The target was an acetyltransferase from Catenulispora: MSDVASGEVTVVDNKERHQYEAHLDGALAGVLTYTVRDGVAVLPHTGVQPRYEGRGIGGRLAKAALDDARAQDLKVAPWCPFIAAYIEKNPEYADLVVAD

The starting design was a 79-residue minibinder: SEEEKELLSEQIEFIYNQMIEMIKLVMEKNGIPLPEDFDEDDPEKVIKILKEYAEEYPDFAPAIESLIEQYEELKAALQ

The predicted pose of the binder on its target:
Amino acid sequence: MSDVASGEVTVVDNKERHQYEAHLDGALAGVLTYTVRDGVAVLPHTGVQPRYEGRGIGGRLAKAALDDARAQDLKVAPWCPFIAAYIEKNPEYADLVVAD
Amino acid sequence: SEEEKELLSEQIEFIYNQMIEMIKLVMEKNGIPLPEDFDEDDPEKVIKILKEYAEEYPDFAPAIESLIEQYEELKAALQ
């Protein structure tokens, strides 16, 4: 039944690969790629393995990237539609979004 | 092991799909058409296009280069 939560999902910032990684049971389950330029974290792409969809992994990746951007005093450019939607649903991050 | 090969194959397919999606994103953000040599069934052509995009569109370069490196590492590990 549904009480098996994603308690073993681990999110790490892989700076060598320029991506946040979600790992589940040692397997790469999702990525959120980034490029940091001029004080802005450009977030172009988020992907979750199909077999791990529906477990909140995309949201975990988004939260990690946005919390880290705030901690690093970076703005964000949410080019990825998923991240843009995440920010709309979590407006505490709206102040991070770069103005055009 | 057979479990490792299955995991590697899933990871290769996942990373390759991210590479395809990156091509689409670069096309959309920069208003450019699908390259004439694009063939999603030909990894060498996909990688060639991504490398050209990394040179032409620097904002995408770190993400593009990372995806290519991950793909090549996974392919090498499967061999």

The site lay mainly on the target's strands. Binder helix 1 ran from a patch around target Leu28, Val31 and Val48, past His45, to Trp79. Binder helix 3 and the loop before it reached target Arg17, Thr35 and Arg37.

All structures and outcomes here were computed, and none was confirmed by experiment. Each variant was made from the baseline, meaning the best design so far, and compared with it.

## Variant 1

D59Y replaced a binder loop aspartate that formed a salt bridge with target Arg37, lay against Trp79 and made a backbone hydrogen bond to Thr35. Predicted binding was essentially unchanged, and the baseline stood. Tyr59 kept the hydrogen bond and rested on target Arg37 and Trp79, so aromatic packing may have offset the lost charge pair.

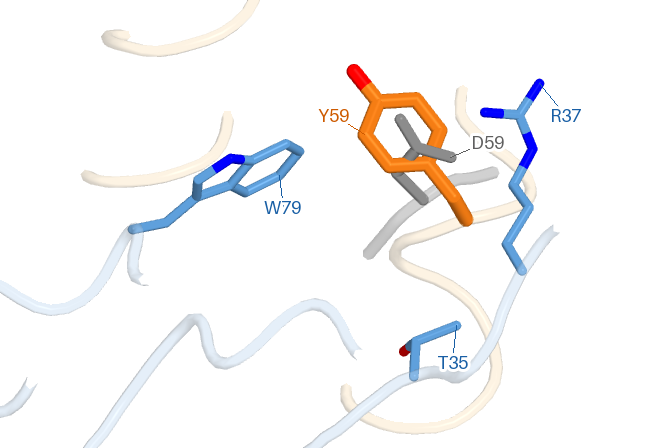
D59Y beside target Thr35, Arg37 and Trp79, with the old side chain gray, the new one orange and target residues blue. Dashes in these pictures mark polar contacts in a single prediction; only those that persist from model to model count as bonds in the text.

## Variant 2

F14Y, F60M and P62F came together. Binder Phe14 had nestled among target Leu28, Gly30, Val31, Gly47, Val48 and Gln49, while Phe60 touched target Trp79 and Pro62 met target His18 and Thr35. The variant underperformed in silico. It could not be placed reliably, leaving no contacts to interpret. Burying a hydroxyl in the largely nonpolar patch was one possible cost.

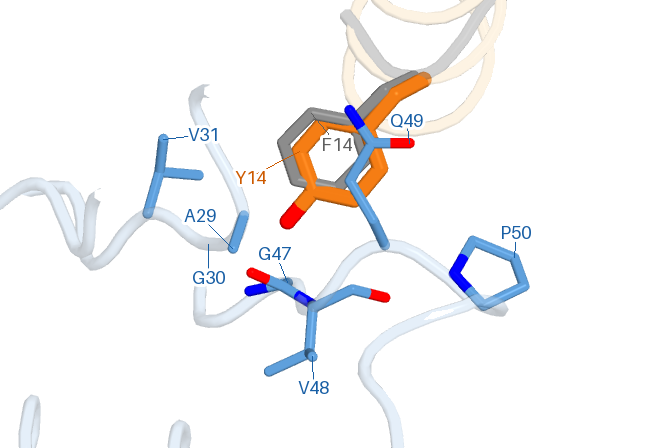
F14Y overlaid on the baseline pose, near target Gly30, Val31 and Val48.

## Variant 3

F14I, I15L and E73M altered the same phenylalanine, a neighbor that grazed target Leu28, and a glutamate paired with target Arg17. Predicted binding was reduced. No dependable pose emerged, so the loss of the ring, the loss of the salt bridge and the reshaped neighbor could not be told apart.

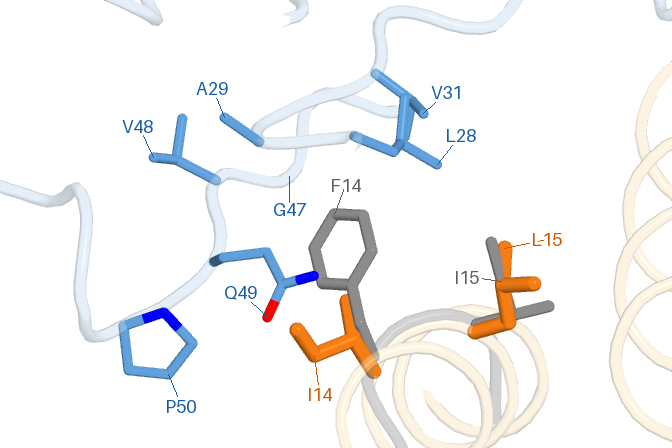
F14I and I15L overlaid on the baseline pose, near target Leu28, Val31 and Val48.

## Variant 4

L25M changed a helix 1 leucine resting on target Pro44, and A63P changed a helix 3 alanine that only brushed target Thr33, Thr35 and Pro44. Predicted affinity increased greatly, and both edits entered the baseline. Pro63 settled against target Thr33, while Met25 lightly touched target Pro44, Trp79, Cys80 and Pro81. Proline is often tolerated near the start of a helix, and here it may have stiffened the backbone while adding a compact packing surface.

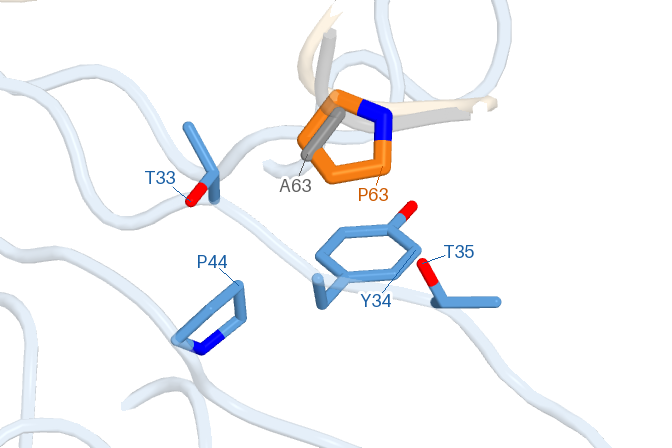
A63P with target Thr33, Tyr34, Thr35 and Pro44.

## Variant 5

E21L and K29Y replaced charged helix 1 residues lying against target His45 and Trp79, respectively. The pair was predicted to destabilize the complex. Both contacts survived, Tyr29 added a hydrogen bond to target Trp79, and binder Met25 also met that ring. The contacts did not explain the decline.

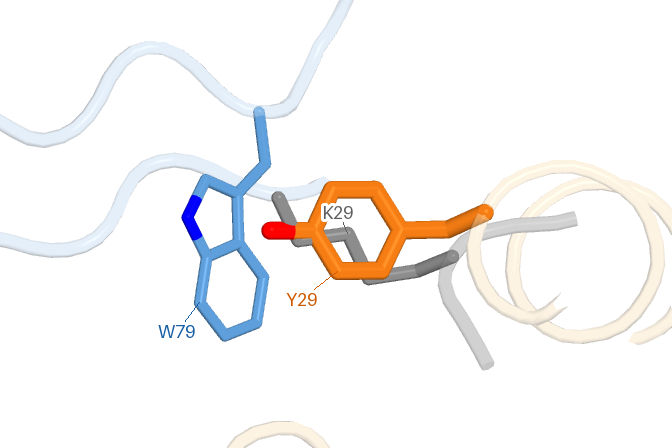
K29Y beside target Trp79.

## Variant 6

F14T, K29M and D59A changed the binder's ring in the patch around target Val31, its lysine on target Trp79 and its aspartate paired with target Arg37. Predicted binding was sharply reduced, and the binder's placement was uncertain. A small, polar threonine probably filled the patch poorly, though the other edits may have contributed.

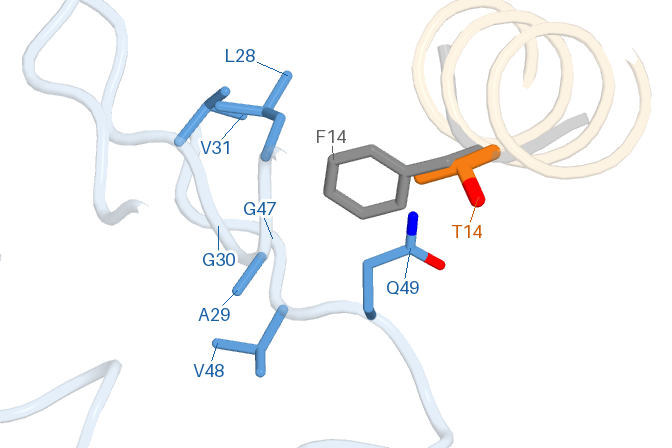
F14T overlaid on the baseline pose, near target Leu28, Val31 and Val48.

## Variant 7

The edits were E21S, P63A and L67K. Binder Glu21 had leaned on target His45, Pro63 had sat on target Thr33, and Leu67 had just reached target Gln19. The combination was predicted to be very harmful. Ser21 and Ala63 made only glancing contacts. Lys67 gained a hydrogen bond to target Gln19, but binder Gln70 lost its own, and binder Gln18 lost its bond to target His45. This fitted a useful role for Pro63 without isolating it.

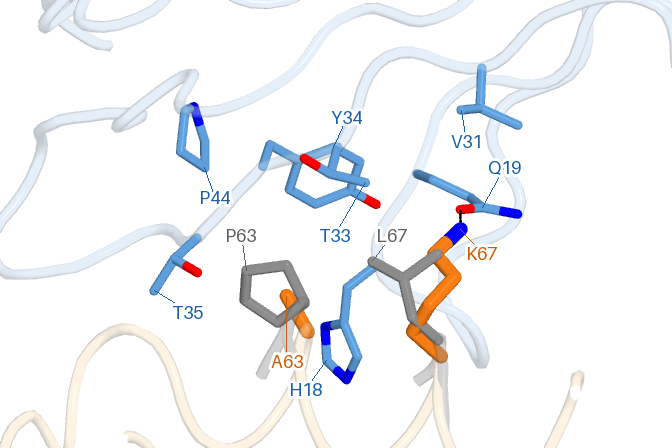
P63A and L67K with target His18, Gln19, Thr33 and Tyr34.

## Variant 8

E10D, P63I and E73M altered the binder glutamates paired with target Arg51 and Arg17, along with the proline on target Thr33. In silico, the variant underperformed by a wide margin. Asp10 kept its salt bridge, and Ile63 spread over target Thr33, Tyr34, Thr35 and Pro44. However, Met73 found no lasting partner, and binder Gln18 again lost its hydrogen bond. Broader packing apparently could not make up for the missing polar links or proline's rigidity.

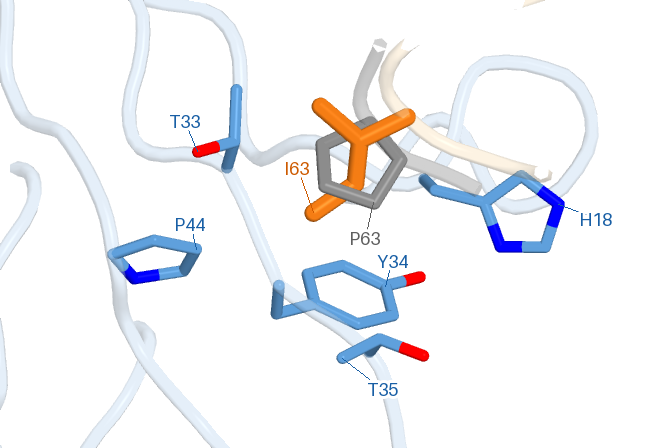
P63I with target His18, Thr33, Tyr34, Thr35 and Pro44.

## Variant 9

E10Q neutralized the partner of target Arg51, F14K replaced the ring by target Val31, and M25L restored leucine where methionine skimmed target Pro44 and Trp79. Predicted affinity decreased steeply. With no trustworthy pose, the cause stayed open, but lysine would have brought a charge into a largely nonpolar patch just as a nearby salt bridge disappeared.

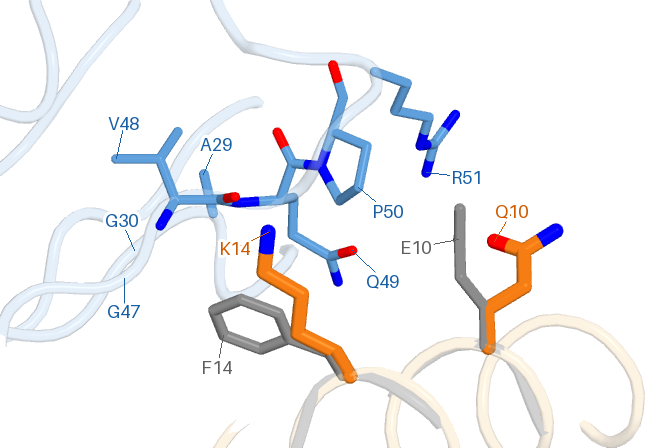
F14K and E10Q overlaid on the baseline pose, near target Val48, Gln49 and Arg51.

## Variant 10

S66G removed a helix 3 side chain that touched target Arg17 and hydrogen-bonded to its backbone. Predicted binding was improved, and the edit was carried forward. Gly66 scarcely reached that arginine, but new packing appeared between binder Ile15 and target Leu28, binder Met22 and target Thr33, and binder Pro63 and target Tyr34. Glycine usually costs helix stability, yet here it may have let the two surfaces sit closer.

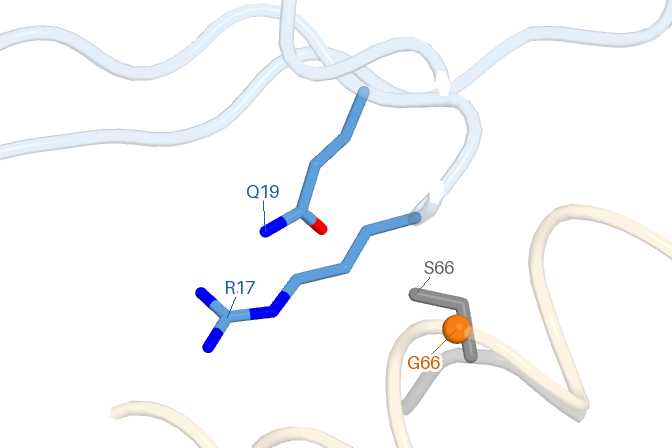
S66G beside target Arg17 and Gln19.

## Variant 11

F14I alone replaced the binder ring lying across target Gly30, Gly47 and their neighbors. It was predicted to destabilize the complex severely, and no reliable binding arrangement was found. This isolated position 14 and suggested that hydrophobicity was not enough. Glycines leave strand backbone exposed, which a flat ring can probably cover better than a branched side chain.

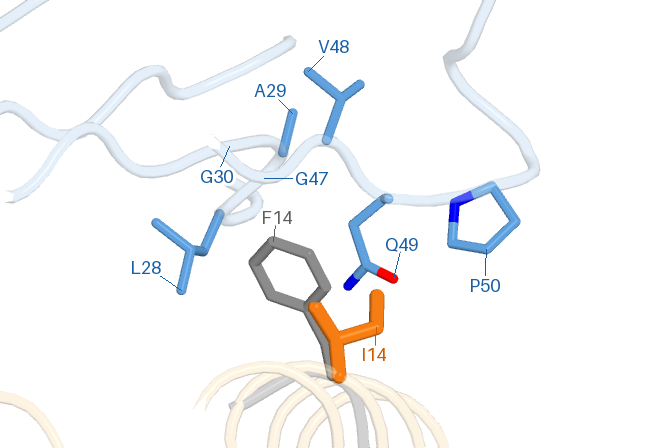
F14I overlaid on the baseline pose, near target Leu28, Gly30 and Gly47.

## Variant 12

M25F, Q70Y and E73W introduced aromatic residues. Binder Met25 had rested on target Pro44, Gln70 had touched target Arg17 and hydrogen-bonded to Gln19, and Glu73 had paired with target Arg17. Predicted binding was greatly reduced. Phe25 extended to target Trp79 and Tyr70 to target Leu28, but Trp73 made no stable contact. The lost hydrogen bond and salt bridge plausibly outweighed the added packing.

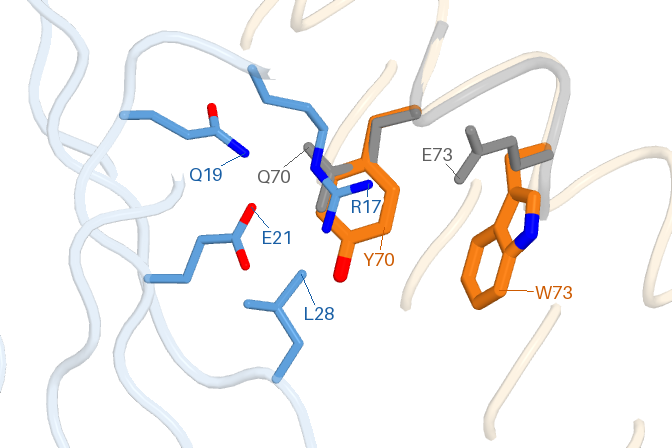
Q70Y and E73W with target Arg17, Gln19, Glu21 and Leu28.

## Variant 13

M25R, K29R and E36K changed the binder's methionine on target Pro44, its lysine on target Trp79 and a loop glutamate with no regular target contact. The variant outperformed the baseline in silico and replaced it. Arg25 lay along target Pro44 and Pro81 and hydrogen-bonded to the Pro44 backbone. Arg29 stayed on target Trp79, Lys36 remained unengaged, and binder Met22 also reached target Pro44. Arginine's long stem and hydrogen-donating tip may have suited position 25, although the shift toward positive charge could also have mattered.

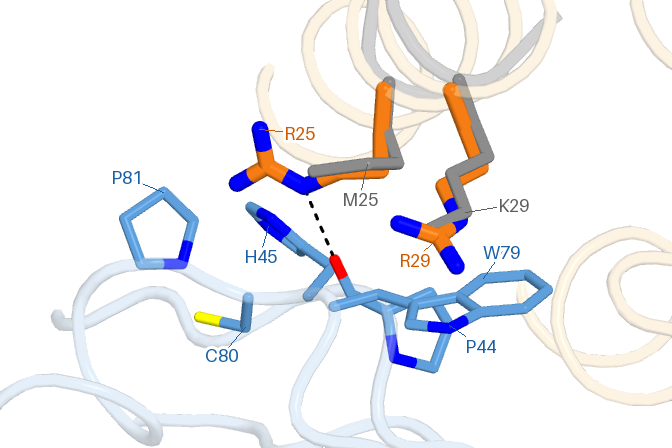
M25R and K29R with target Pro44, Trp79 and Pro81.

## Variant 14

F14L and R25K replaced the ring in the patch around target Val31 and the arginine bonded to target Pro44. Together they were predicted to be highly harmful. Leu14 stayed in the patch but missed target Val31 and Val48. Lys25 lost target Pro81 and bonded to the Trp79 backbone instead, while binder Met22 lost its packing. An underfilled patch was a likely cause, in line with F14I, though neither edit was tested alone.

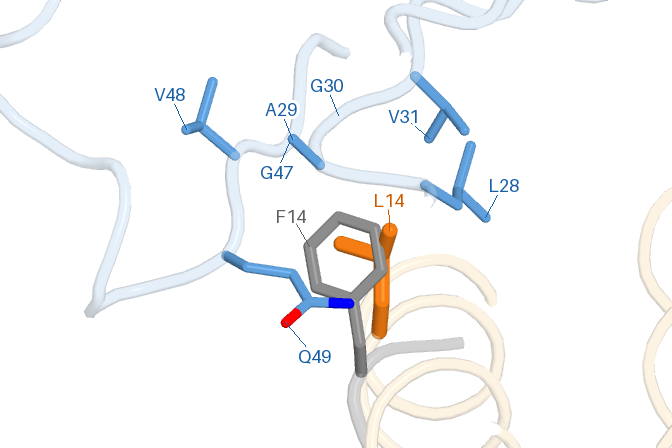
F14L with target Leu28, Gly30, Val31, Gly47 and Val48.

## Variant 15

Q11E changed a helix 1 glutamine that brushed target Ala27, Leu28 and Gln49, while L50A and A61G trimmed binder residues with no persistent target contact. Predicted affinity increased, and all three joined the baseline. Glu11 settled on target Leu28, Met22 reached target His45, and Pro63 reached target His18. Binder Glu10 lost its packing on target Arg51 but kept the salt bridge. A small repositioning of the binder may have been responsible, and no single edit could be credited.

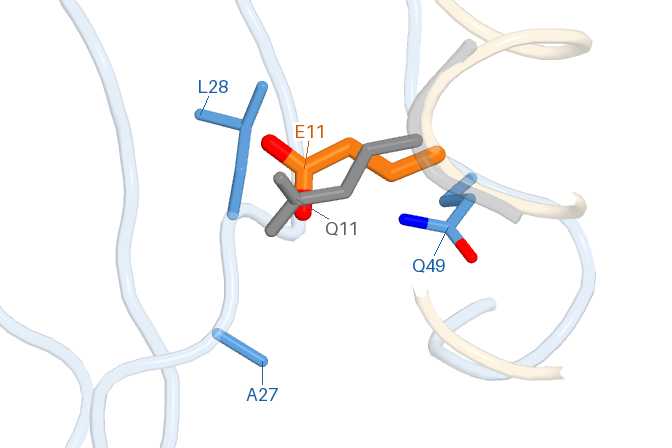
Q11E beside target Ala27, Leu28 and Gln49.

## Variant 16

E11P, P62D and Q70E altered the binder's glutamate on target Leu28, its proline on target His18 and Thr35, and its glutamine bonded to target Gln19. Predicted binding was reduced. Pro11 lost target Leu28 and may have strained helix 1, and Asp62 lost target Thr35. Glu70 kept the hydrogen bond but sat near target Glu21, where the like charges probably repelled.

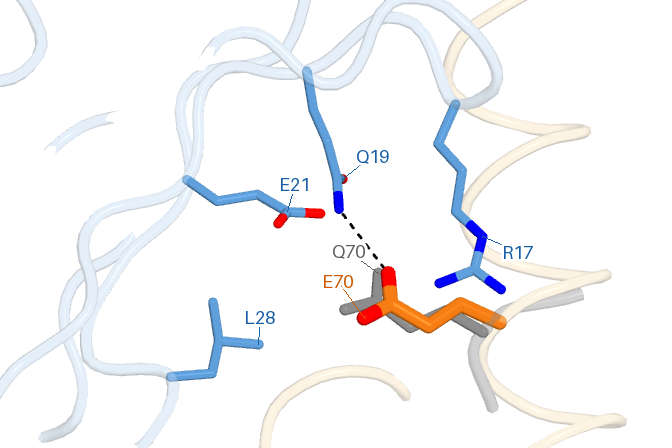
Q70E with target Arg17, Gln19, Glu21 and Leu28.

## Variant 17

R25K, D59Y and E72L changed the arginine on target Pro44 and Pro81, the aspartate paired with target Arg37, and a helix 3 glutamate without a target partner. Predicted binding was about unchanged, so the baseline was kept. Lys25 preserved the hydrogen bond to the target Pro44 backbone. Tyr59 retained the backbone bond to target Thr35 and lay against Arg37, Val42 and Trp79. Lysine's apparent tolerance here pointed to F14L as the larger problem in variant 14.

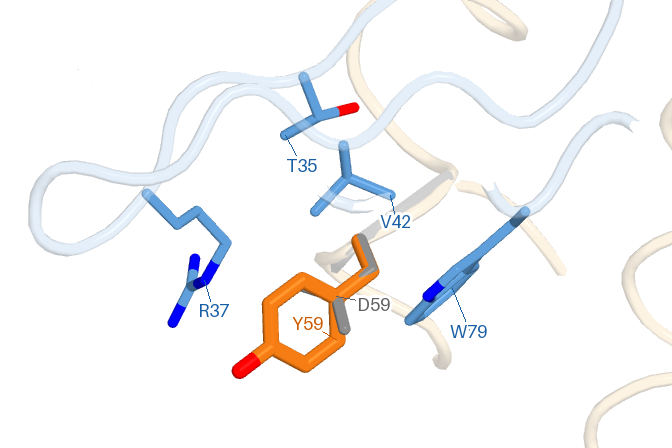
D59Y with target Thr35, Arg37, Val42 and Trp79.

## Final design

The best design was variant 15, which far outperformed the start in silico. It carried Q11E, L25R, K29R, E36K, L50A, A61G, A63P and S66G.

Its sequence was: SEEEKELLSEEIEFIYNQMIEMIKRVMERNGIPLPKDFDEDDPEKVIKIAKEYAEEYPDFGPPIEGLIEQYEELKAALQ

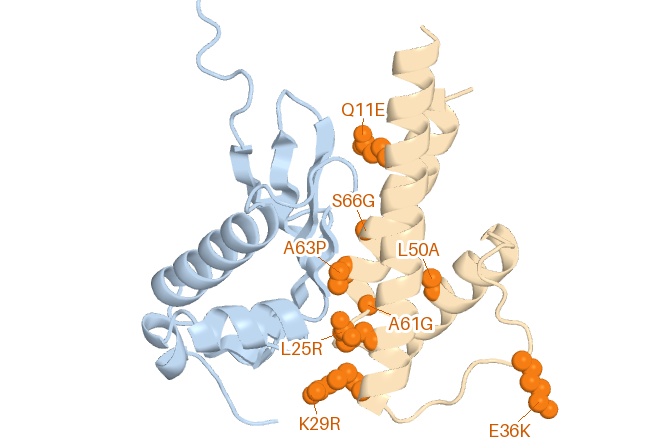
The final complex, with the target pale blue, the binder pale orange and side chains that differ from the start as orange spheres.

## What the predictions favored

The clearest preference was for phenylalanine at binder position 14, covering the patch around target Gly30, Val31, Gly47 and Val48. Every variant that replaced it underperformed, although only isoleucine was tested alone. Further along helix 1, the favored design had Gln18 hydrogen-bonded to target His45, Met22 packed nearby, a long hydrogen-bond donor at position 25 for the target Pro44 backbone, and a long basic side chain at 29 against target Trp79.

In the binder's loop and helix 3, the predictions accepted aspartate or tyrosine at 59, both of which kept the backbone bond to target Thr35. They favored compact residues nearby, with prolines at 62 and 63 and glycine at 66. Polar partners suited the edges: Glu10 for target Arg51, Glu73 for target Arg17, and neutral Gln70 for target Gln19. Most of these preferences were inferred from combined edits.

The predictions argued against replacing the ring at binder position 14, placing a negative charge beside target Glu21, putting proline within helix 1, and trading the polar contacts at binder positions 70 and 73 for hydrophobic bulk.